# Side-chain changes in a minibinder against a Lactobacillales DJ-1/PfpI protein

The site on this DJ-1/PfpI domain-containing protein from Lactobacillales posed a mixed chemical problem. It presented backbone groups in need of hydrogen-bond partners, nonpolar and aromatic side chains to cover, and charged residues close by. A 75-residue minibinder had to accommodate them all with one fold. Every structure and binding outcome described here was computed, and none was measured.

Target sequence, possibly one domain of the protein: MKKVLIVETNVTHYQGTTEPTGLWLGEAVEFVAEMKNAGIEVDFVSPKGGFVPLDPRSMKYIDESILEIYEDPDFIHSGLTDTLRPDQVNPADYAAIYYTGGHGVMWDFPDDLSIQNLASTIYDNNGYLVSVCHGVAGLLNIKIRVVTI

Starting binder: EEIIRLGLFFAIFLKKTGDDDIFGFVLIVKKDDDGPEVWLFYINPADDSSSSDFKEIFSRAIRFLADKLRESMDE

A model of the two together, with the target as the first chain:
């Protein structure tokens, strides 16, 4: 079965400030929980790869079932500390790409051509493009073909 | 046929549906014969219970996605 590719922000602070932001944790963990329940494997990518900061405000919305996933060392490693770089990803392995949110995405998702190219390839191979809230910023500049209206 | 940015398609799609005031949403998109097929799971901004409704809508959207992905496995 093909996997799902989860996209997460690398942005640590609101641009021009010292105020922290990052991944809205529940949007990643709740998605992972649903994929696990469906028997669907996931991988994680970020524009720079590696470390994904967490929006501190998102931590207060985590319940006990989600906490189990957050505390899993495999999730911490692959989903938070050592996410894939776009050049490590083969888009043919994925049936969907899912853009997580958090306000930080507004500063890295829209112009990241590397992940846009992965998403375009997944879409062209009849995969799904998915986003939650501000994560839609990652979809806006993807080029698609339409029949002339 | 045309090549356009997906964001432009969304703007036209939302205008046709009349749902200009959407907040808190999950968007699911797939290629179809004539262009993208779109599913939008959202909260009406006029509804004061939007925060609790969003968690339910999120879960429903992602389960819908999971169902679609498992259907592909059965081919």
């Amino acid at each position: 079965m093909k996997k799902v590719l989860i996209v997460e922000t690398n942005v640590t602070h609101y641009q021009g400030t010292t105020e922290p932001t990052g991944l809205w944790l529940g949007e990643a963990v709740e998605f992972v929980a649903e994929m696990k329940n469906a028997g669907i494997e996931v991988d994680f990518v970020s524009p720079k790869g590696g470390f994904v900061p967490l929006d501190p405000r998102s931590m207060k919305y985590i319940d006990e079932s989600i906490l189990e996933i957050y505390e899993d060392p495999d999730f911490i490693h692959s989903g938070l500390t050592d996410t894939l770089r776009p050049d490590q990803v083969n888009p043919a392995d994925y049936a969907a790409i899912y853009y997580t949110g958090g306000h930080g995405v507004m500063w890295d998702f829209p112009d990241d051509l590397s992940i846009q190219n992965l998403a375009s390839t997944i879409y062209d191979n009849n995969g799904y493009l998915v986003s939650v809230c501000h994560g839609v910023a990652g979809l806006l500049n993807i080029k698609i073909r339409v029949v002339t209206i | 046929e045309e090549i356009i940015r997906l964001g432009l398609f969304f703007a036209i799609f939302l205008k046709k549906t009349g749902d200009d005031d959407i907040f808190g949403f999950v968007l699911i998109v797939k290629k179809d014969d004539d262009g993208p097929e779109v599913w939008l799971f959202y909260i009406n901004p006029a509804d004061d219970s939007s925060s609790s409704d969003f968690k339910e809508i999120f879960s429903r959207a992602i389960r819908f996605l999971a169902d679609k992905l498992r259907e592909s496995m059965d081919e």

In the starting model, the binder's first strand paired with the backbone of target Ile144 and Val146, and its second with that of target Leu129 and Ser131. Its first helix lay against target Val136 and Leu139, while its second crossed target Phe31, Glu34 and Tyr128. Each candidate was built on the running best, initially this design.

## K31E/L69Q

The K31E/L69Q mutant was predicted to bind the target far less avidly than the running best, and it could not be placed reliably. Binder Lys31 had touched target Tyr123 and Asp124, while binder Leu69 sat among target Ile40, Ala95, Ala96 and Tyr128. An acid beside an aspartate and an amide in a nonpolar patch were both plausible liabilities.

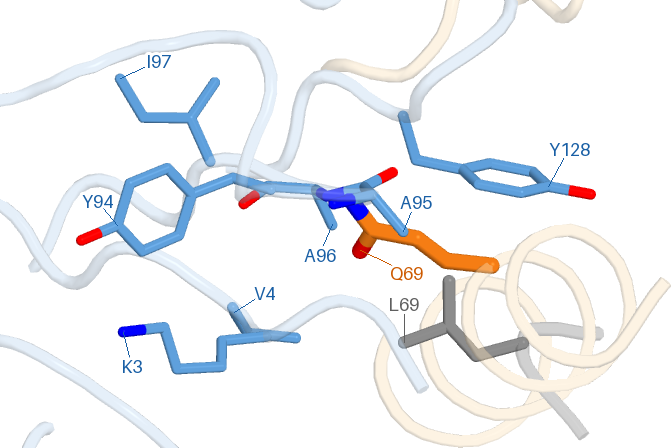
L69Q laid onto the earlier pose, with the old side chain gray, the new one orange, and target residues including Ala95, Ala96 and Tyr128 blue. The close-ups each come from a single predicted structure, whose polar contacts are dashed; some don't hold up in repeat predictions, and the text doesn't count them.

## E2F/L27Q/I28Y/K30M

The computed affinity of the E2F/L27Q/I28Y/K30M variant came out far behind the running best, with no dependable complex. In the binder's second strand, Leu27 had paired with target Ser131, Ile28 had rested on target Tyr128 and Val130, and Lys30 had reached target Asn126 and Tyr128. A polar glutamine or bulky tyrosine may have unsettled this strand.

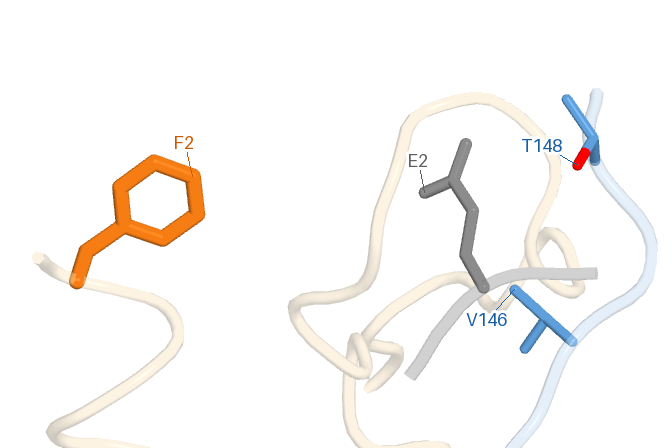
E2F laid onto the earlier pose, beside target Val146 and Thr148.

## E2T/R5L

Predicted binding after E2T/R5L remained comparable, and neither change was kept. Binder Thr2 preserved the backbone hydrogen bond to target Val146, which needs no particular side chain. Binder Leu5 touched target Asn141, as arginine had, and also Lys143, without evident benefit.

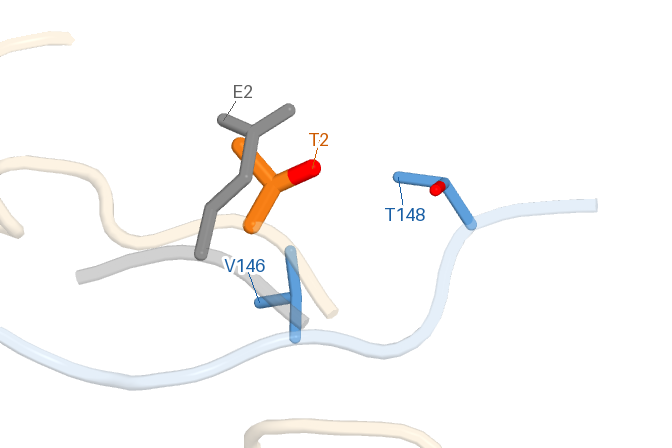
E2T beside target Val146 and Thr148.

## F10I/F25V

The bottom line on F10I/F25V was improved predicted binding, making it the running best. In the binder's first helix, Ile10 retained contact with target Leu139, and in the loop, binder Val25 retained the backbone bond to target Cys133. Both gave up target Val136, and Val25 also stopped packing against Cys133. These losses did not explain the gain; perhaps the smaller side chains relieved crowding.

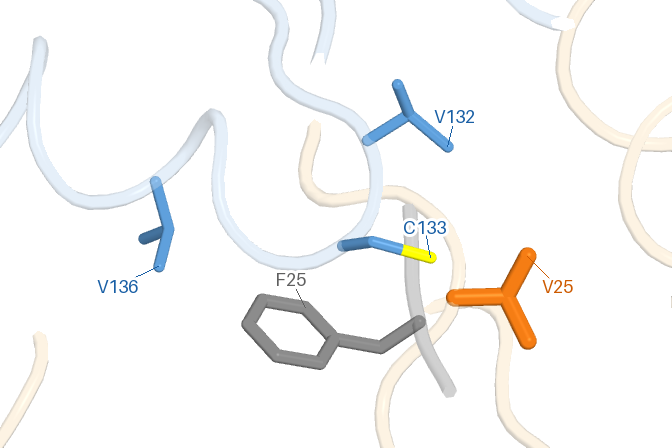
F25V near target Val132, Cys133 and Val136.

## R5L/V29I/S59K/K68L

For R5L/V29I/S59K/K68L, the model expected binding to hold, and the running best stayed. Binder Leu5, Ile29 and Leu68 kept their predecessors' target partners, Asn141, Leu129 and Tyr128 respectively. Binder Lys59 only grazed target Glu30 and Glu34, so its complementary charge yielded no salt bridge.

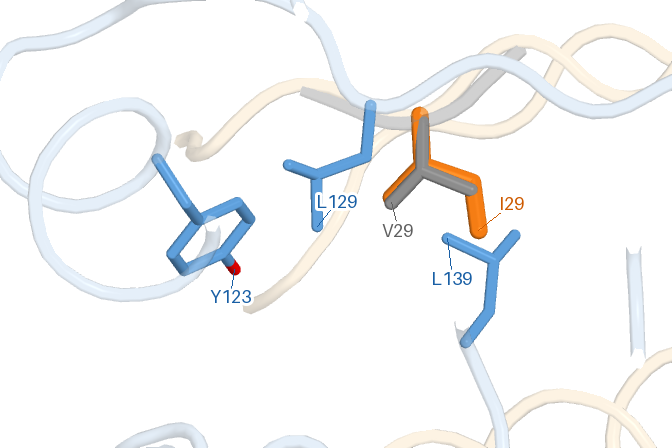
V29I near target Tyr123, Leu129 and Leu139.

## V26T/K30V/K31M/F54I

For the binder carrying V26T/K30V/K31M/F54I, the modelled association was strongly disfavored relative to the running best, and no trustworthy arrangement emerged. The original residues had touched target Val132, Tyr128, Tyr123, Asp124 and Cys133. Methionine lacks the amine with which binder Lys31 could bond to the backbone of target Asp124, although that was only one possible cause.

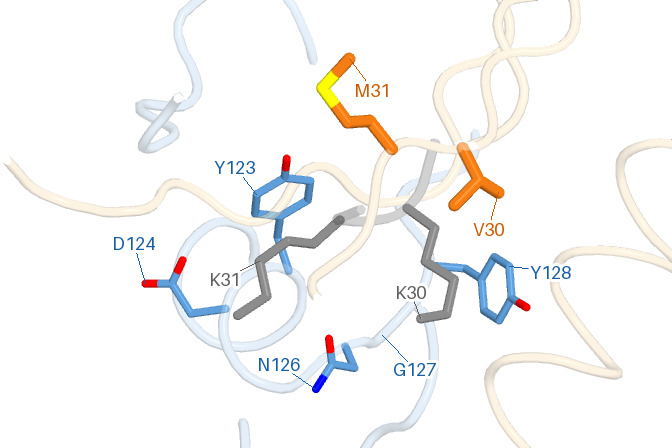
K31M and K30V laid onto the earlier pose, near target Tyr123, Asp124 and Tyr128.

## E2L/I4T/K31T/R70F

The E2L/I4T/K31T/R70F mutant was expected to bind less avidly than the running best. Binder Thr4 stayed paired with target Ile144 but lost isoleucine's contact with target Val146. Binder Thr31 and Phe70 gave up hydrogen bonds to the target backbone at Asp124 and Ala38. The new ring's contacts with target Met1, Ala38 and Ile40 apparently did not compensate.

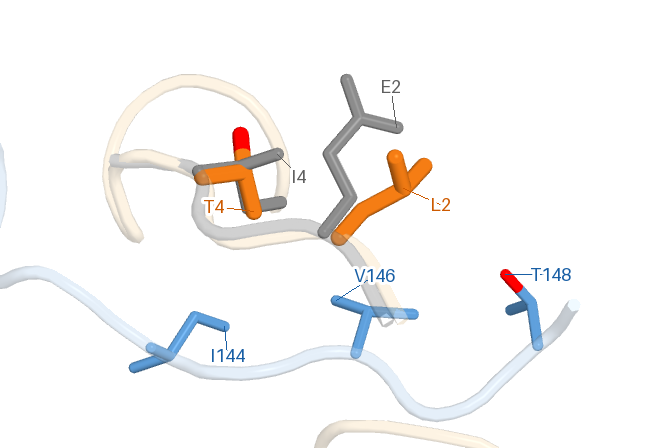
I4T and E2L alongside target Ile144, Val146 and Thr148.

## E2V/F58M/L65D/M73K

Set against the running best, the predicted affinity of E2V/F58M/L65D/M73K came out far behind. In the binder's second helix, Met58 lost the phenylalanine's contacts with target Glu30 and Phe31, and Asp65 lost the leucine's with target Phe31 and Val130. Binder Lys73 also let go of target Met1. Thinner packing and a carboxylate in a hydrophobic patch seemed the likeliest costs.

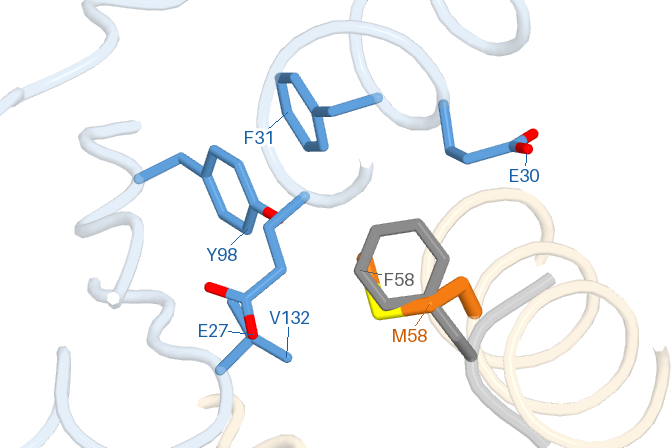
F58M among target Glu30, Phe31, Tyr98 and Val132.

## V26I/V29L

Modelled binding after V26I/V29L remained comparable, so the running best stood. Binder Ile26 still lay on target Val132, and binder Leu29 added side-chain contact to its backbone pairing with target Leu129. The larger aliphatic residues fitted these nonpolar neighbours, but extra contact brought no clear advantage.

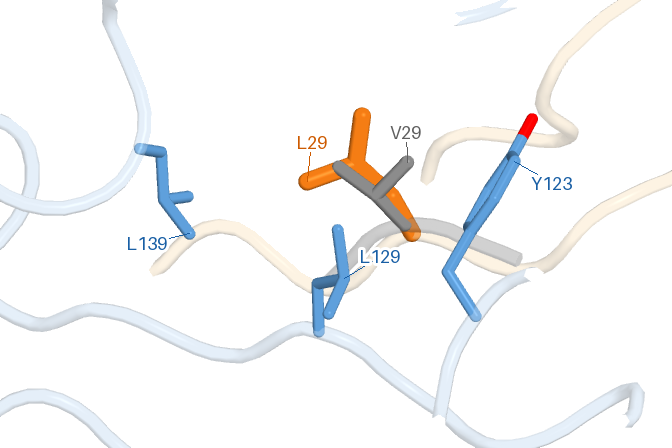
V29L near target Tyr123, Leu129 and Leu139.

## E1L/E2A/G7A/I28P

The verdict on E1L/E2A/G7A/I28P was much poorer predicted binding, with no convincing placement. Proline lacks an amide hydrogen and could have distorted the binder strand where Ile28 had met target Tyr128 and Val130. A methyl group might also have crowded the spot where binder Gly7 had bonded to the backbone of target Leu140.

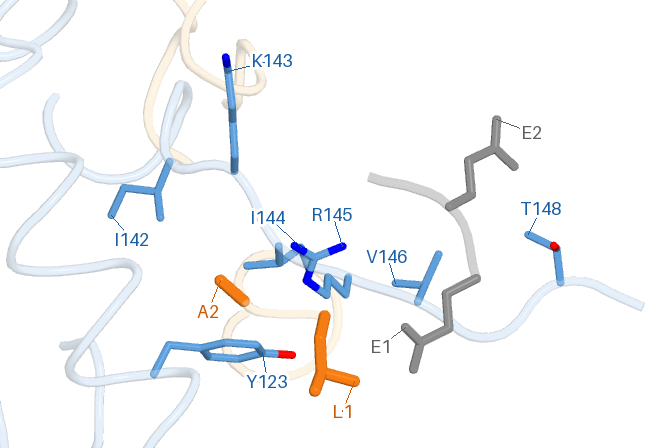
E1L and E2A laid onto the earlier pose, near target Arg145, Val146 and Thr148.

## L6Y/L27V

For L6Y/L27V, the model expected binding to fall. Binder Leu6 had both nestled against target Ile142 and bonded to its backbone; Tyr6 did neither and lay on target Ile144. Binder Val27 kept its pairing with target Ser131 and gained target Leu139, so suspicion fell mainly on the larger tyrosine, though it was never tested alone.

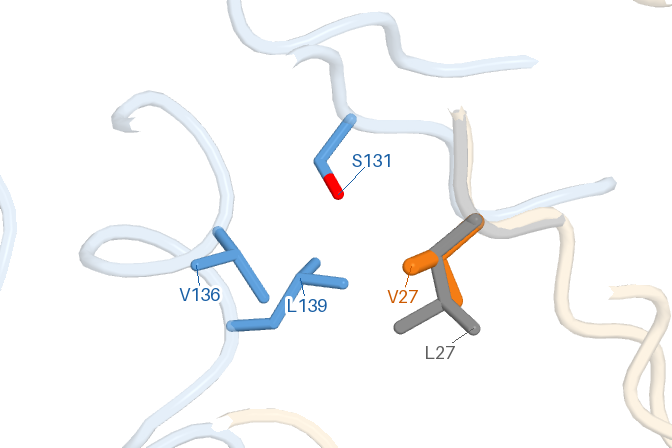
L27V near target Ser131, Val136 and Leu139.

## I3L/G18L

With I3L/G18L, the computed association was on par with the running best, which was retained. Binder Leu3 still touched target Lys143 and traded target Arg145 for Ile144, apparently an even exchange. Binder position 18 had no lasting target contact as either glycine or leucine.

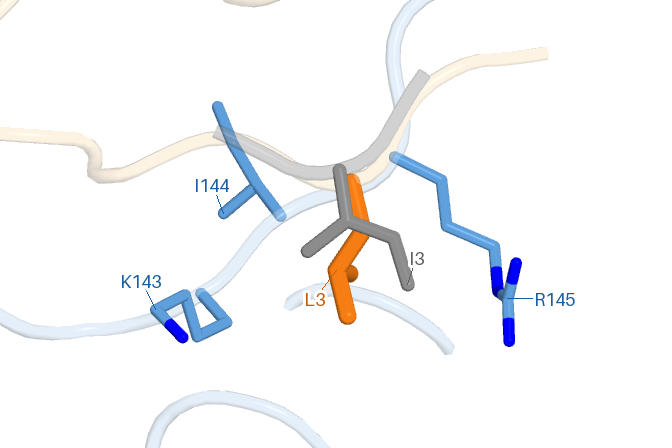
I3L beside target Lys143, Ile144 and Arg145.

## G18L/V29L

The G18L/V29L mutant was predicted to bind much as the running best did, and was not carried forward. Binder Leu29 again leaned on target Leu129, while binder Leu18 again found no steady partner. This agreed with the earlier candidates containing either change.

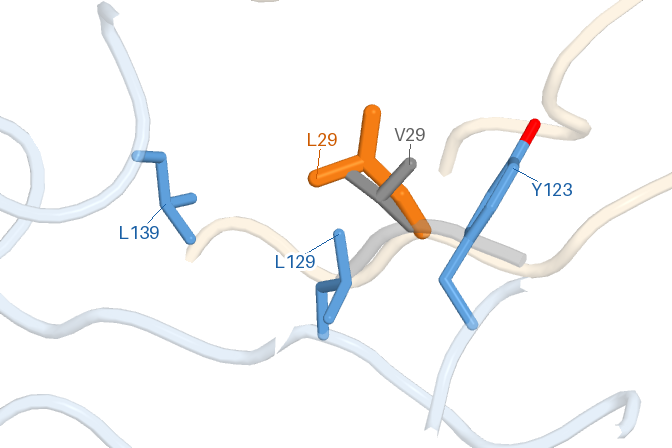
V29L with target Tyr123, Leu129 and Leu139.

## I28D/V29M/K30Y/R70M

The modelled affinity of I28D/V29M/K30Y/R70M came out far behind the running best, and the binder's position was left uncertain. Binder Asp28 would have put a charge where isoleucine covered target Tyr128 and Val130, probably at a heavy desolvation cost. Binder Met70 also could not reproduce arginine's hydrogen bond to the backbone of target Ala38.

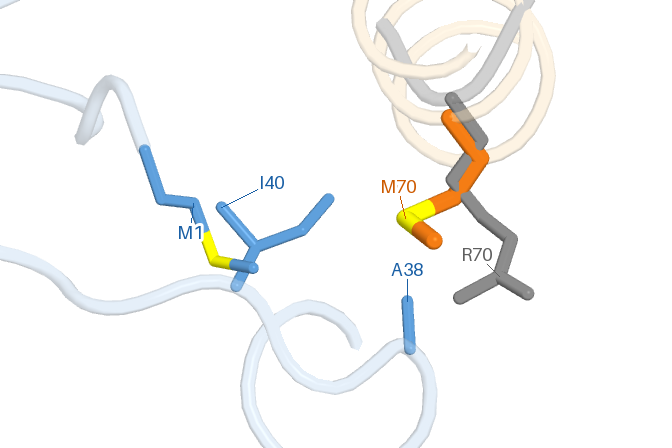
R70M near target Met1, Ala38 and Ile40.

## E1P/V26S

Predicted binding after E1P/V26S stayed comparable, and neither change was adopted. Binder Pro1 settled against target Arg145, which glutamate had only brushed in the running best. Binder Ser26 exchanged packing on target Val132 for a hydrogen bond to the backbone of target Ser131, suggesting that a small polar residue was acceptable here when it found a partner.

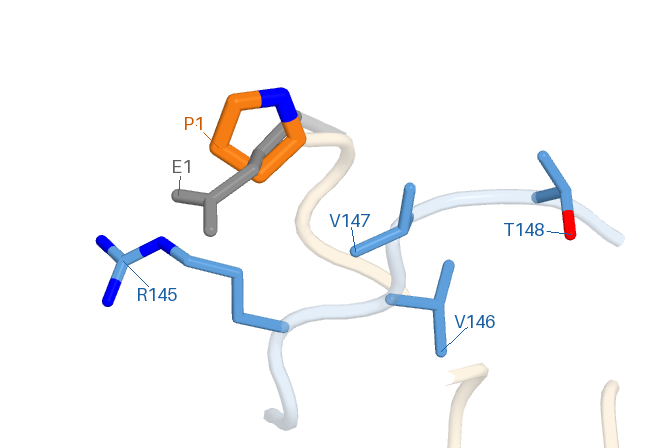
E1P near target Arg145, Val146, Val147 and Thr148.

## E2F/R5E/K31Y/F54L

The bottom line on E2F/R5E/K31Y/F54L was poorer predicted binding. Binder Glu5 gained a salt bridge to target Lys143, but binder Tyr31 lost target Asp124 while keeping Tyr123, and binder Leu54 no longer reached target Cys133. The new ion pair seemingly could not offset those losses.

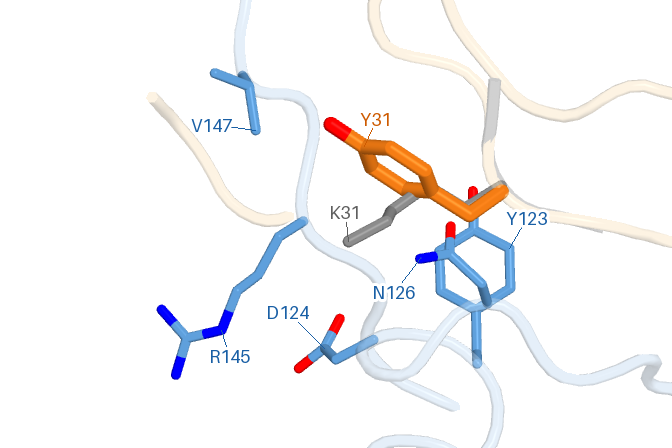
K31Y near target Tyr123, Asp124 and Asn126.

## E1D/E2D

For E1D/E2D, binding was expected to hold, leaving the running best in place. Binder Asp1 lay against target Arg145, and binder Asp2 touched target Thr148 while preserving the backbone bond to Val146. With charge and pairing conserved, side-chain length appeared to matter little at this terminus.

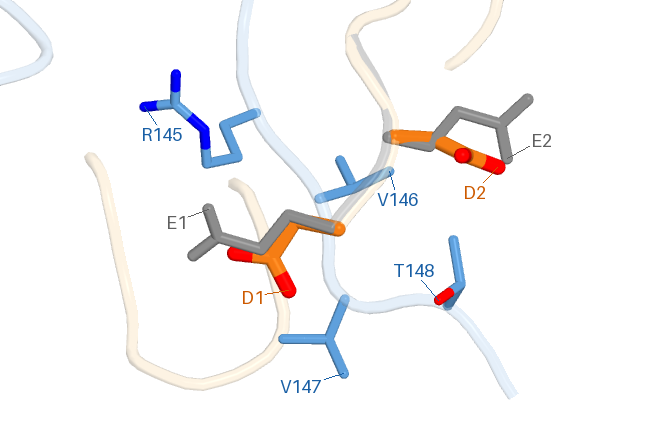
E1D and E2D beside target Arg145, Val146 and Thr148.

## V26I/V29L/R70K/S72R

For the binder carrying V26I/V29L/R70K/S72R, the predicted association was favored over the running best, and all four changes were kept. Binder Ser72 had made no steady contact, whereas the longer Arg72 reached target Asn126 and hydrogen-bonded to its backbone. Binder Lys70 rested against target Ala38 without arginine's hydrogen bond, and binder Ile26 and Leu29 met target Val132 and Leu129.

Because V26I/V29L alone had been neutral, the gain presumably required R70K, S72R or both, perhaps together with that pair. The new bond made Arg72 the more attractive explanation, but no candidate isolated it.

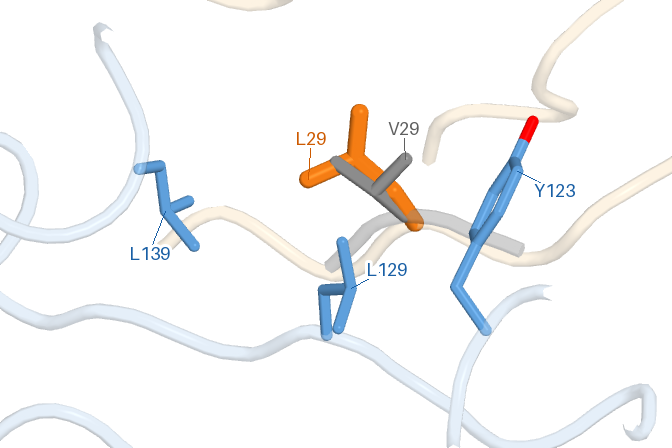
V29L beside target Tyr123, Leu129 and Leu139.

## K31E/F58Q

The K31E/F58Q mutant was predicted to bind far less avidly than the running best. Binder Glu31 still touched target Tyr123, but lost the hydrogen bond to target Asp124 and brought a like charge close to it. Binder Gln58 only skimmed the patch where phenylalanine had engaged target Glu30, Phe31, Tyr98 and Val132. Repulsion and lost aromatic packing probably both contributed.

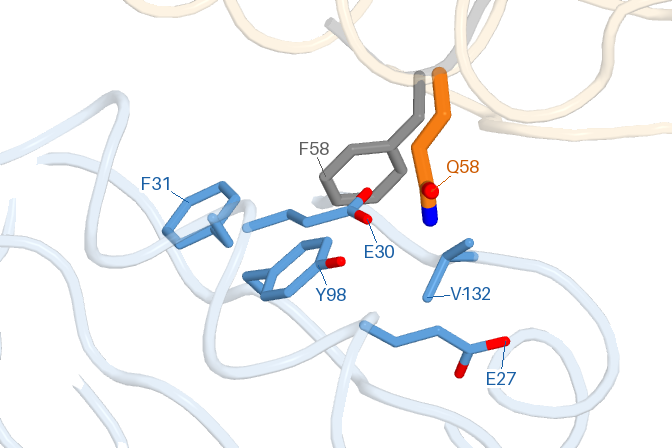
F58Q among target Glu30, Phe31, Tyr98 and Val132.

## F10I/F25V/V26I/V29L/R70K/S72R

The best design overall combined F10I/F25V with V26I/V29L/R70K/S72R. It was predicted to bind better than the start, and its interface was modelled with confidence.

Final binder: EEIIRLGLFIAIFLKKTGDDDIFGVILILKKDDDGPEVWLFYINPADDSSSSDFKEIFSRAIRFLADKLKERMDE

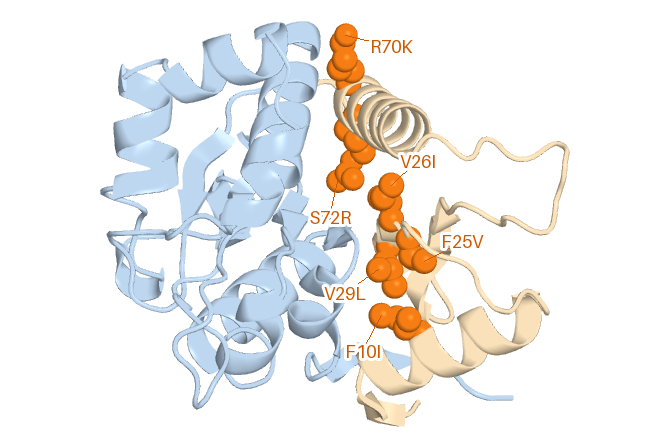
The whole final complex, with the target pale blue, the binder pale orange, and side chains that differ from the start as orange spheres.

The predictions favored a binder that paired its backbone with the target's: binder positions 2, 4, 6 and 7 along target Leu140 to Val146, and binder positions 25, 27 and 29 along target Leu129 to Cys133. Around that framework they favored hydrophobic cover, with binder Leu6 on target Ile142, binder Ile28 and Leu65 on target Tyr128 and Val130, and binder Leu69 by target Ile40. Aromatic rings at binder positions 54 and 58 covered target Cys133, Val132, Phe31 and Tyr98. Smaller branched residues suited binder positions 10 and 25, at least as a pair.

Among polar contacts, the favored design used long basic side chains. Binder Lys31 and Arg72 reached the target backbone at Asp124 and Asn126, and the untested binder Lys55 and Arg63 formed salt bridges with target acids. Every candidate that replaced binder Lys30 or Lys31 fared worse, though always with other changes present. Binder positions 1, 2, 3, 5, 18, 26 and 29 were more forgiving.

The predictions argued against an acid at binder position 31, charged or polar residues at 28, 58, 65 and 69, and proline within the second strand. Since every candidate carried several changes, these preferences remained inferences about which side chains suited the site.